# Mutation trials on a minibinder against a Bursaphelenchus globin domain-containing protein

The target was a globin domain-containing protein from Bursaphelenchus.

Target sequence: MANREILLKSLEFMPLTREGEKQGVEIYKYSFNHLPAMMPFYHLAEGFTGDSAITSDRFQKLGYKLSLAVHLMANIADQPDTLKAYAREQVLRHISRKVSPRLFRSFFDVLTDWMATKTEITAEMRKEWANLADIYSNEAVSYADELGLVFEENGPPKGA

Starting binder sequence: MIEDIDNFDDEEFEEFKKEIKEKSVDELMKIAAELIKKLKSLGQLRAVYDLLEVIREKAEKENDPEKLKKLKELYIKLIKAFAEFDAKDDYEED

The predicted pose of the binder on its target:
């Protein structure tokens, strides 16, 4: 079980406001620049880069949604069975994109690295995010294996 | 008020939070359950999230195990609704 209070404290720099679109889209920019394996799953136009996300209406909406998801996960981190249920739902919702749930774990590392560029992230905060990430990602991998899902290791073929 | 929530700015969300703090846990749980059934927007998702936070604060203060169990069930309904709403944007192109 991860520590909810420590996780929520680490998110104080990015409160849930309309400005959350700006923080969430920065997460997408940082993720594309530092985990480009994510990009093919978004069916991006030729020449789209992490910088392109900042001005994209699609990614501004996705960014607000991501900000809410990050806060939601932190808020339920002290309820491991609820967090695992969320991970299972996310596996189901990503089936059509064939996104490997192993990328979910990498995302949390990218997230905490990004957060460290914006605010002080203590060793205790990193530990609790790693605890949350392990619970979430291990359940996602286990559930995907139970469902017999096949993933694209390097993203879908072009034109898919 | 809830029917306009998709257009709320940050101040309107703060007023919403003030109003729901005056309600009982039972009233808030009924409101949250109804909103989850009708979720169609990000504004409504945020409103339910804020409701569950207020419910949590009240239920923990009351230390009522039945209310905490019902709250957990509402969080599970919210995460399912959120994941379903999240999937709708997966088909967009840029």
């Amino acid at each position: 079980m991860a520590n909810r209070e420590i996780l929520l404290k680490s998110l104080e720099f990015m409160p849930l406001t309309r400005e959350g679109e700006k923080q969430g889209v920065e997460i997408y920019k940082y993720s594309f620049n530092h985990l480009p394996a994510m990009m093919p799953f978004y069916h991006l136009a030729e020449g789209f880069t992490g910088d392109s996300a900042i001005t994209s209406d699609r990614f501004q909406k996705l960014g607000y949604k991501l900000s809410l998801a990050v806060h939601l996960m932190a808020n339920i981190a002290d309820q491991p069975d609820t967090l695992k249920a969320y991970a299972r739902e996310q596996v189901l919702r990503h089936i059509s994109r064939k996104v490997s749930p192993r990328l979910f774990r990498s995302f949390f590392d990218v997230l905490t690295d990004w957060m460290a560029t914006k605010t002080e992230i203590t060793a205790e905060m990193r530990k609790e995010w790693a605890n949350l990430a392990d619970i979430y990602s291990n359940e996602a991998v286990s559930y995907a294996d139970e469902l017999g899902l096949v993933f694209e290791e390097n993203g879908p073929p072009k034109g898919a | 008020m809830i029917e306009d929530i998709d257009n709320f700015d940050d101040e309107e969300f703060e007023e919403f939070k003030k109003e729901i703090k005056e309600k009982s846990v039972d009233e808030l749980m009924k409101i949250a359950a109804e909103l989850i059934k009708k979720l169609k927007s990000l504004g409504q998702l945020r409103a339910v999230y804020d409701l569950l936070e207020v419910i949590r604060e009240k239920a923990e203060k009351e230390n009522d195990p039945e209310k905490l169990k019902k709250l957990k069930e509402l969080y599970i309904k919210l995460i399912k609704a959120f994941a379903e709403f999240d999937a709708k944007d997966d088909y967009e192109e840029d």

All structures and binding outcomes here are predictions, with no experimental measurements behind them.

## Trial 1: L42F+D86E

Binder L42, in helix 3, lay against target Y64 and K65, and binder D86, in helix 4, formed a salt bridge with that lysine. L42F+D86E was predicted to render the binder more potent and was carried forward.

F42 additionally reached target L68, while E86 switched to a salt bridge with target R93 and a hydrogen bond to Q90. The larger hydrophobic ring, the longer acidic side chain or both may have helped.

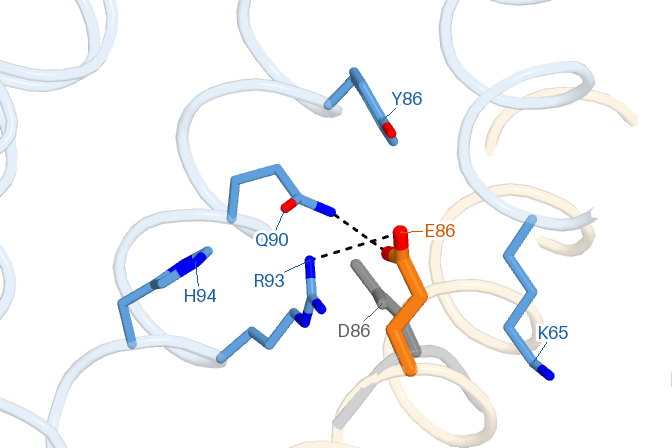
D86E near target K65, Q90 and R93, with the old side chain gray, the new one orange and target residues blue. Here and below, any dashes link polar atoms that lie close in one sampled model; the description keeps to bonds found in a majority of the models.

## Trial 2: R56E+E93A

Binder R56, in helix 3, paired with target D78 and bonded to the N75 backbone, close to the like-charged R4. Binder E93, in the tail, touched target H43. With R56E+E93A, the target was expected to be held far more weakly than by the best design so far.

E56 paired with target R4 but faced the negative D78, and A93 had no stable contact. Losing the bonds to target D78 and N75 probably outweighed the new salt bridge.

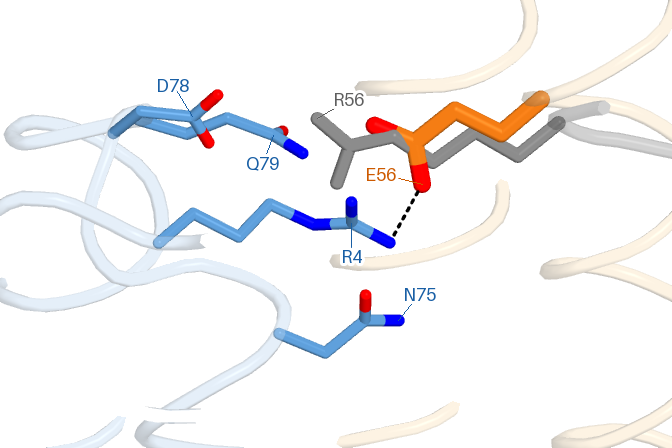
R56E with target R4, N75, D78 and Q79.

## Trial 3: D10R+E86P

Binder D10, in helix 1, touched target T17 and R18, while binder E86 engaged target Q90 and R93. The prediction made D10R+E86P a loser for binding against the best design so far.

R10 found no lasting partner, and P86 only grazed target K65. Arginine may have been repelled by target R18, while proline removed a salt bridge and could have distorted helix 4.

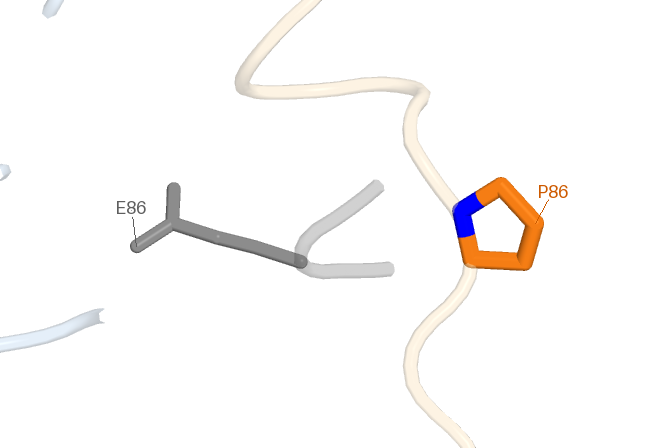
E86P, with the old binder overlaid on the new pose and no target residue close enough to draw.

## Trial 4: D90E+Y91F

Binder D90, near the end of helix 4, paired with target R93 and touched R97. Binder Y91 hydrogen-bonded to target S96. Relative to the best design so far, D90E+Y91F seemed to leave predicted complex formation unaffected.

E90 contacted target Y42, R58 and H94, and F91 rested on target R93 and R97, apparently an even exchange of interactions.

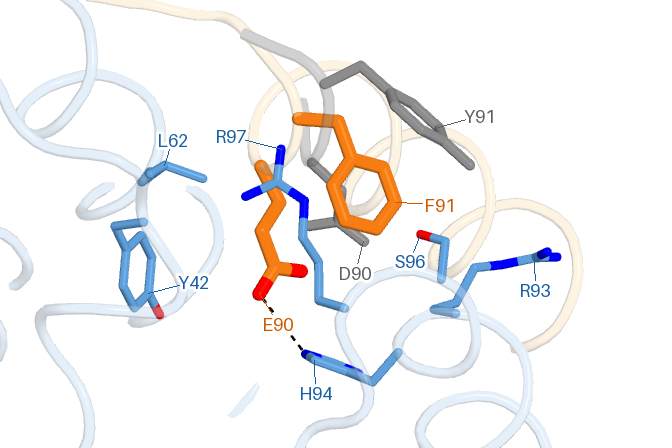
D90E+Y91F with target Y42, R93, H94, S96 and R97.

## Trial 5: F42P+D90P

Binder F42 covered target Y64, K65 and L68, and binder D90 engaged target R93 and R97. The computed effect of F42P+D90P on binding, judged against the best design so far, was a reduction.

P42 no longer reached target K65, and P90 made no stable contact. Both prolines sat in helices, so backbone strain may have compounded these losses.

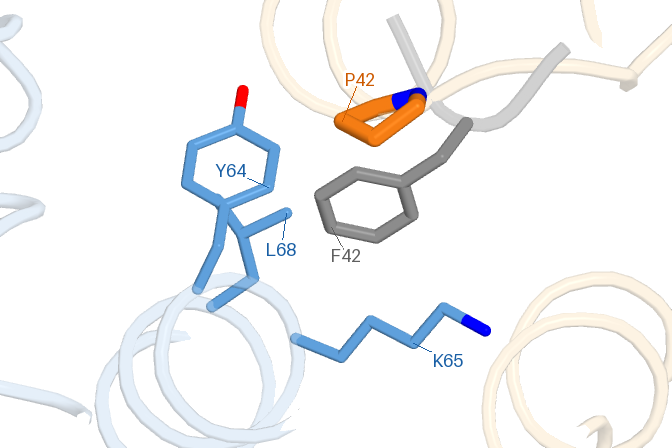
F42P with target Y64, K65 and L68.

## Trial 6: I79F+F82V

In helix 4, binder I79 touched target Y86 and E89, while binder F82 nestled among target K65, L68, A69, L72 and Y86. I79F+F82V was predicted to render the binder far less potent than the best design so far.

F79 spread over target L72, I76, T82, A85 and Y86, but V82 lost touch with the target. Valine was probably too short for the largely hydrophobic site that the ring had filled.

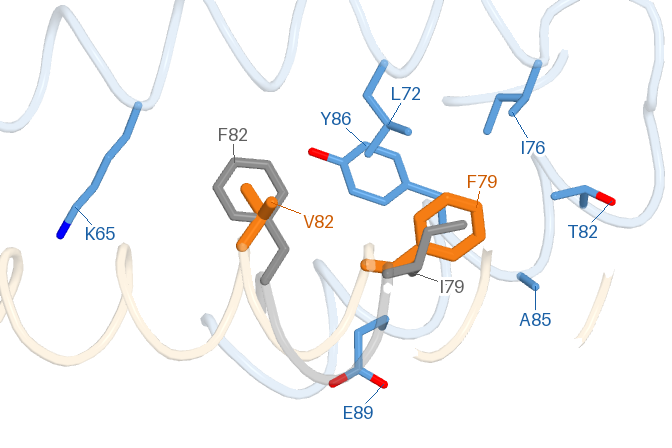
I79F+F82V with target K65, L72, I76, A85 and Y86.

## Trial 7: Y49Q+D90Q

Binder Y49, in helix 3, lay on target L16, L68 and L72 and hydrogen-bonded to the H71 backbone. Binder D90 paired with target R93. Had Y49Q+D90Q been adopted, the predicted hold on the target would have been weaker.

Q49 still touched the leucines but bonded to the target L68 backbone instead, and Q90 shifted to target Y42, R58, L62 and H94. Loss of the aromatic ring or the salt bridge could have been responsible.

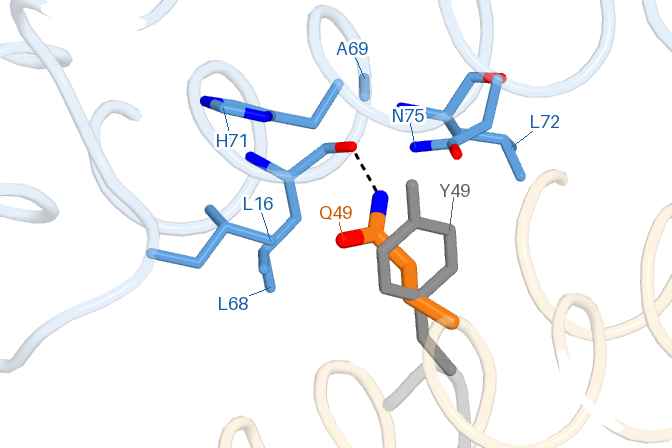
Y49Q with target L16, L68, H71 and L72.

## Trial 8: Y49A+I79A

Binder Y49 covered the target's leucine patch, and binder I79 met target Y86 and E89. Against the best design so far, Y49A+I79A was a predicted loser for binding.

A49 made no lasting contact, and A79 only brushed target T82 and Y86. The methyl side chains probably buried too little hydrophobic surface.

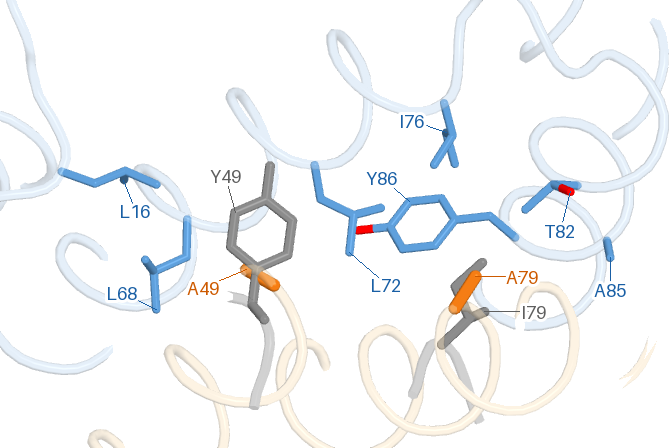
Y49A+I79A with target L16, L68, L72, T82 and Y86.

## Trial 9: Y49F+Y91I

Binder Y49 hydrogen-bonded to the target H71 backbone, and binder Y91 to target S96. Relative to the best design so far, Y49F+Y91I seemed to disfavor modelled complex formation.

F49 touched target L16, H71 and L72 without the hydrogen bond, and I91 had no stable partner. Binder F8 and D10 also lost their bonds to target R18. The hydroxyl at position 49 may have mattered, although the trial did not isolate it.

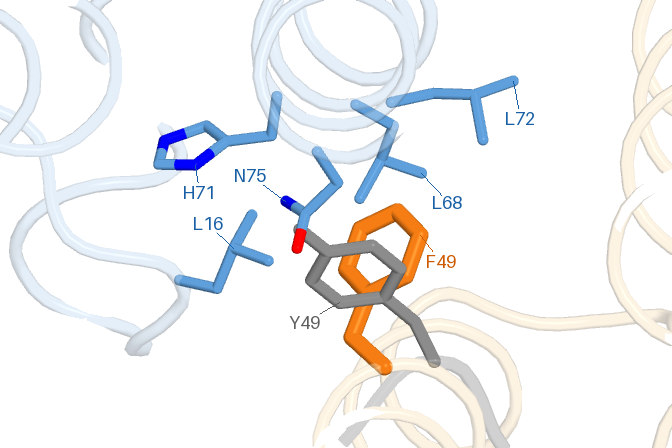
Y49F near target L16, H71 and L72, with the old binder overlaid on the new pose.

## Trial 10: G43Y+Y91D

Binder G43, in helix 3, had no consistent target contact, whereas binder Y91 bonded to target S96. The computed effect of G43Y+Y91D on binding, judged against the best design so far, was an improvement, and both mutations were carried forward.

Y43 lay against target R18 and E21 and hydrogen-bonded to the latter, while D91 only skimmed target R97. Binder R46 also gained contact with target T17 and L68. Tyrosine plausibly extended the interface, though an added negative charge near the target's arginines may also have helped.

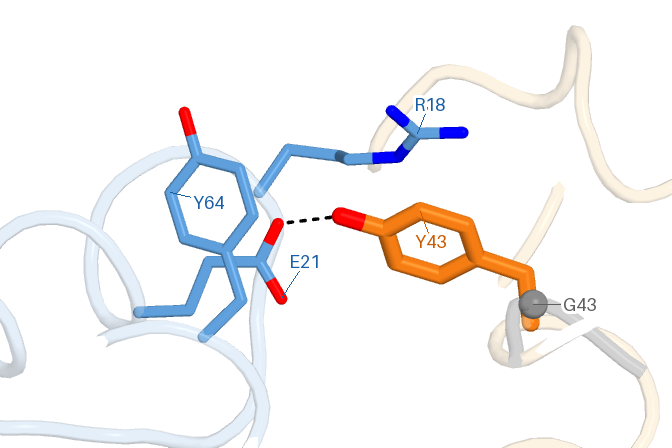
G43Y with target R18, E21 and Y64.

## Trial 11: R56K+E92D

Binder R56 contacted target R4, N75 and D78, and binder E92, in the tail, touched target R58. R56K+E92D was predicted to render the binder less potent than the best design so far.

K56 retained the bonds to target N75 and D78, and D92 gained salt bridges with target R58 and R97. These local contacts did not explain the decline. Hydrogen bonds lost elsewhere, including that from binder Y43 to target E21, may have contributed.

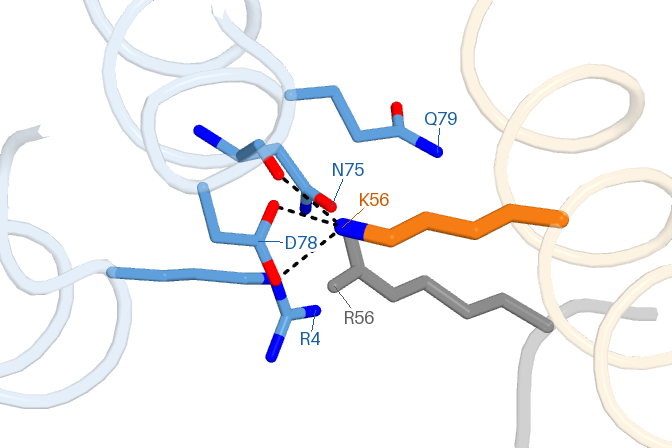
R56K with target R4, N75, D78 and Q79.

## Trial 12: E92D+D94N

Binder E92 rested on target R58, and the binder's terminal D94 grazed target H43. With E92D+D94N, the target was expected to be held about equally tightly, so the best design so far was retained.

Neither new residue made a stable contact, suggesting that the original contacts contributed little.

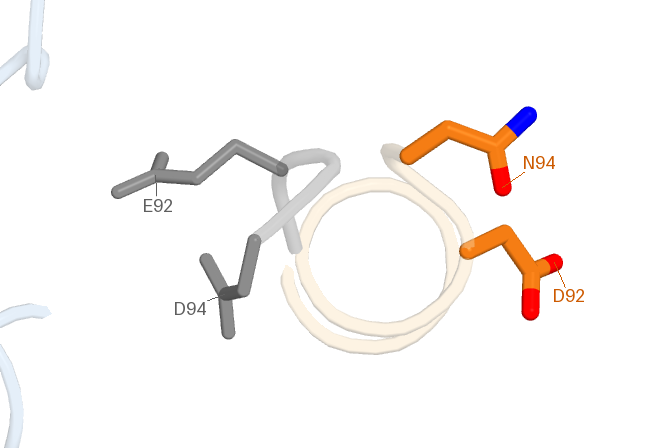
E92D+D94N, with the old binder overlaid on the new pose and no target residue near enough to draw.

## Trial 13: Y49K+E86Q

Binder Y49 contacted target L16, L68, H71, L72 and N75, while binder E86 bonded to target Q90 and R93. The prediction made Y49K+E86Q a heavy loser for binding against the best design so far.

K49 touched only target L16 and H71. Q86 kept the bond to target Q90 and met K65 and A69, but lacked the salt bridge. That loss and a charge placed beside the target's leucines were both plausible causes.

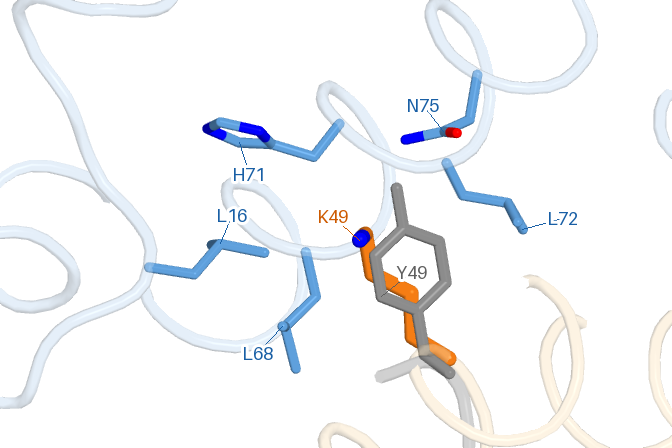
Y49K with target L16, L68, H71, L72 and N75.

## Trial 14: I5T+Y75D

Binder I5, in the N-terminal loop, brushed target R18. Binder Y75, in helix 4, hydrogen-bonded to target N75 and leaned on target I76. Relative to the best design so far, I5T+Y75D seemed to strongly disfavor predicted complex formation.

T5 only grazed target E21 and Y64, as D75 did target Q79 and T82. Binder D6 and D10 lost their bonds to target R18. Replacing an aromatic ring with a short acid probably hurt, as may the loosened N-terminal contacts.

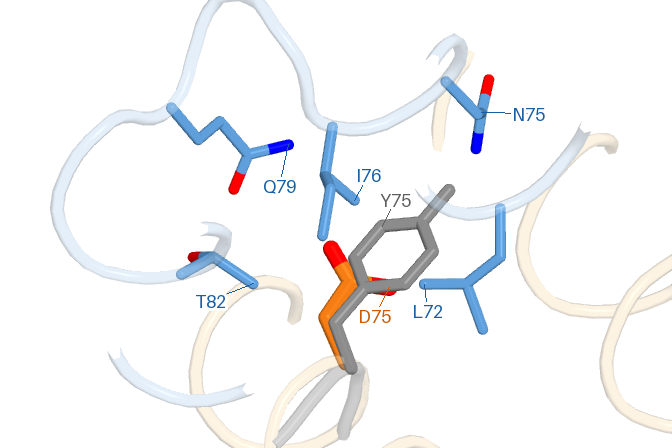
Y75D with target N75, I76, Q79 and T82.

## Trial 15: R56K+A87N

Binder R56 bonded to target N75 and D78, and binder A87, in helix 4, lightly touched target R93. The computed effect of R56K+A87N on binding, judged against the best design so far, was roughly neutral, and neither mutation was kept.

K56 preserved the salt bridge with target D78, and N87 settled against target R93. A positive charge at position 56 may have sufficed here, or N87 may have offset a cost of lysine, which would also fit trial 11.

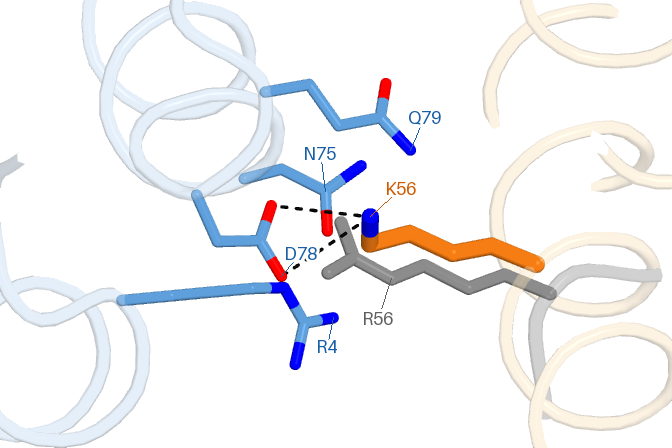
R56K beside target R4, N75, D78 and Q79.

## Trial 16: F8A+E92D

Binder F8, in the N-terminal loop, bonded through its backbone to target R18, and binder E92 touched target R58. F8A+E92D was predicted to leave the binder about as potent as the best design so far and was not adopted.

A8 retained the backbone bond, which presumably did not depend on the ring. D92 had no stable contact, as in trial 12.

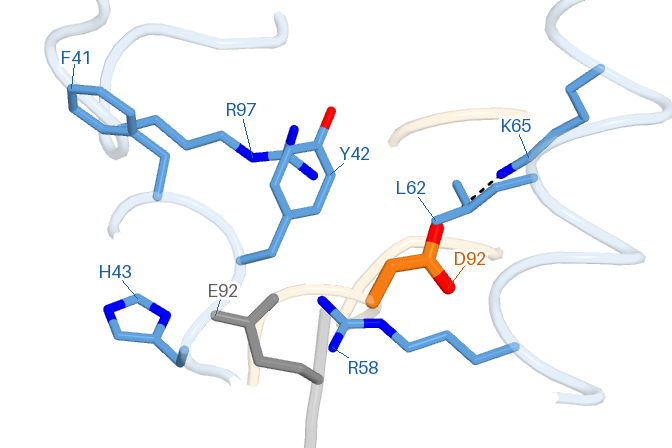
E92D with target Y42, H43, R58 and R97.

## What the predictions favored

The best design overall came from trial 10 and carried L42F+G43Y+D86E+Y91D.

Final binder sequence: MIEDIDNFDDEEFEEFKKEIKEKSVDELMKIAAELIKKLKSFYQLRAVYDLLEVIREKAEKENDPEKLKKLKELYIKLIKAFAEFEAKDDDEED

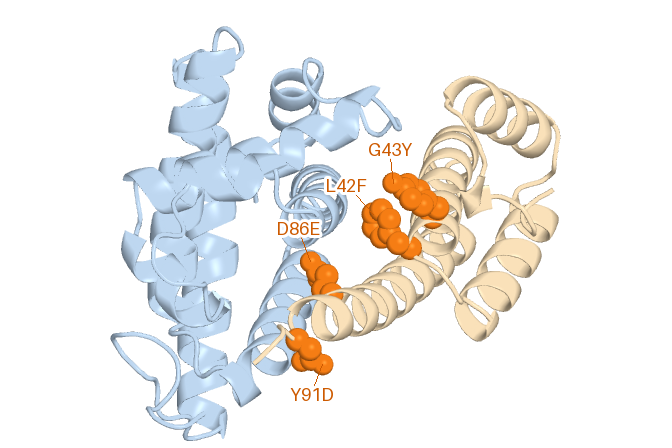
The final complex, with the target pale blue, the binder pale orange and side chains that differ from the start as orange spheres.

Because mutations came in pairs, the preferences of single positions remained inferences. The predictions favored aromatic side chains along binder helices 3 and 4. Binder F42, Y49 and F82 covered the hydrophobic surface around target L68 and L72, with binder I79 alongside on target Y86. Tyrosine suited sites that also offered a hydrogen bond: binder Y43 at target E21, binder Y49 at the target H71 backbone, and binder Y75 at target N75.

Around this core, the predictions favored complementary charges, with glutamate at binder position 86 facing target R93 and a positive residue, preferably arginine, at position 56 facing target D78. Binder position 8 and parts of the C-terminal end appeared more tolerant.

The predictions argued against shrinking the core aromatics or replacing them with charged residues, reversing the charge at binder position 10 or 56, and placing proline in the interface helices.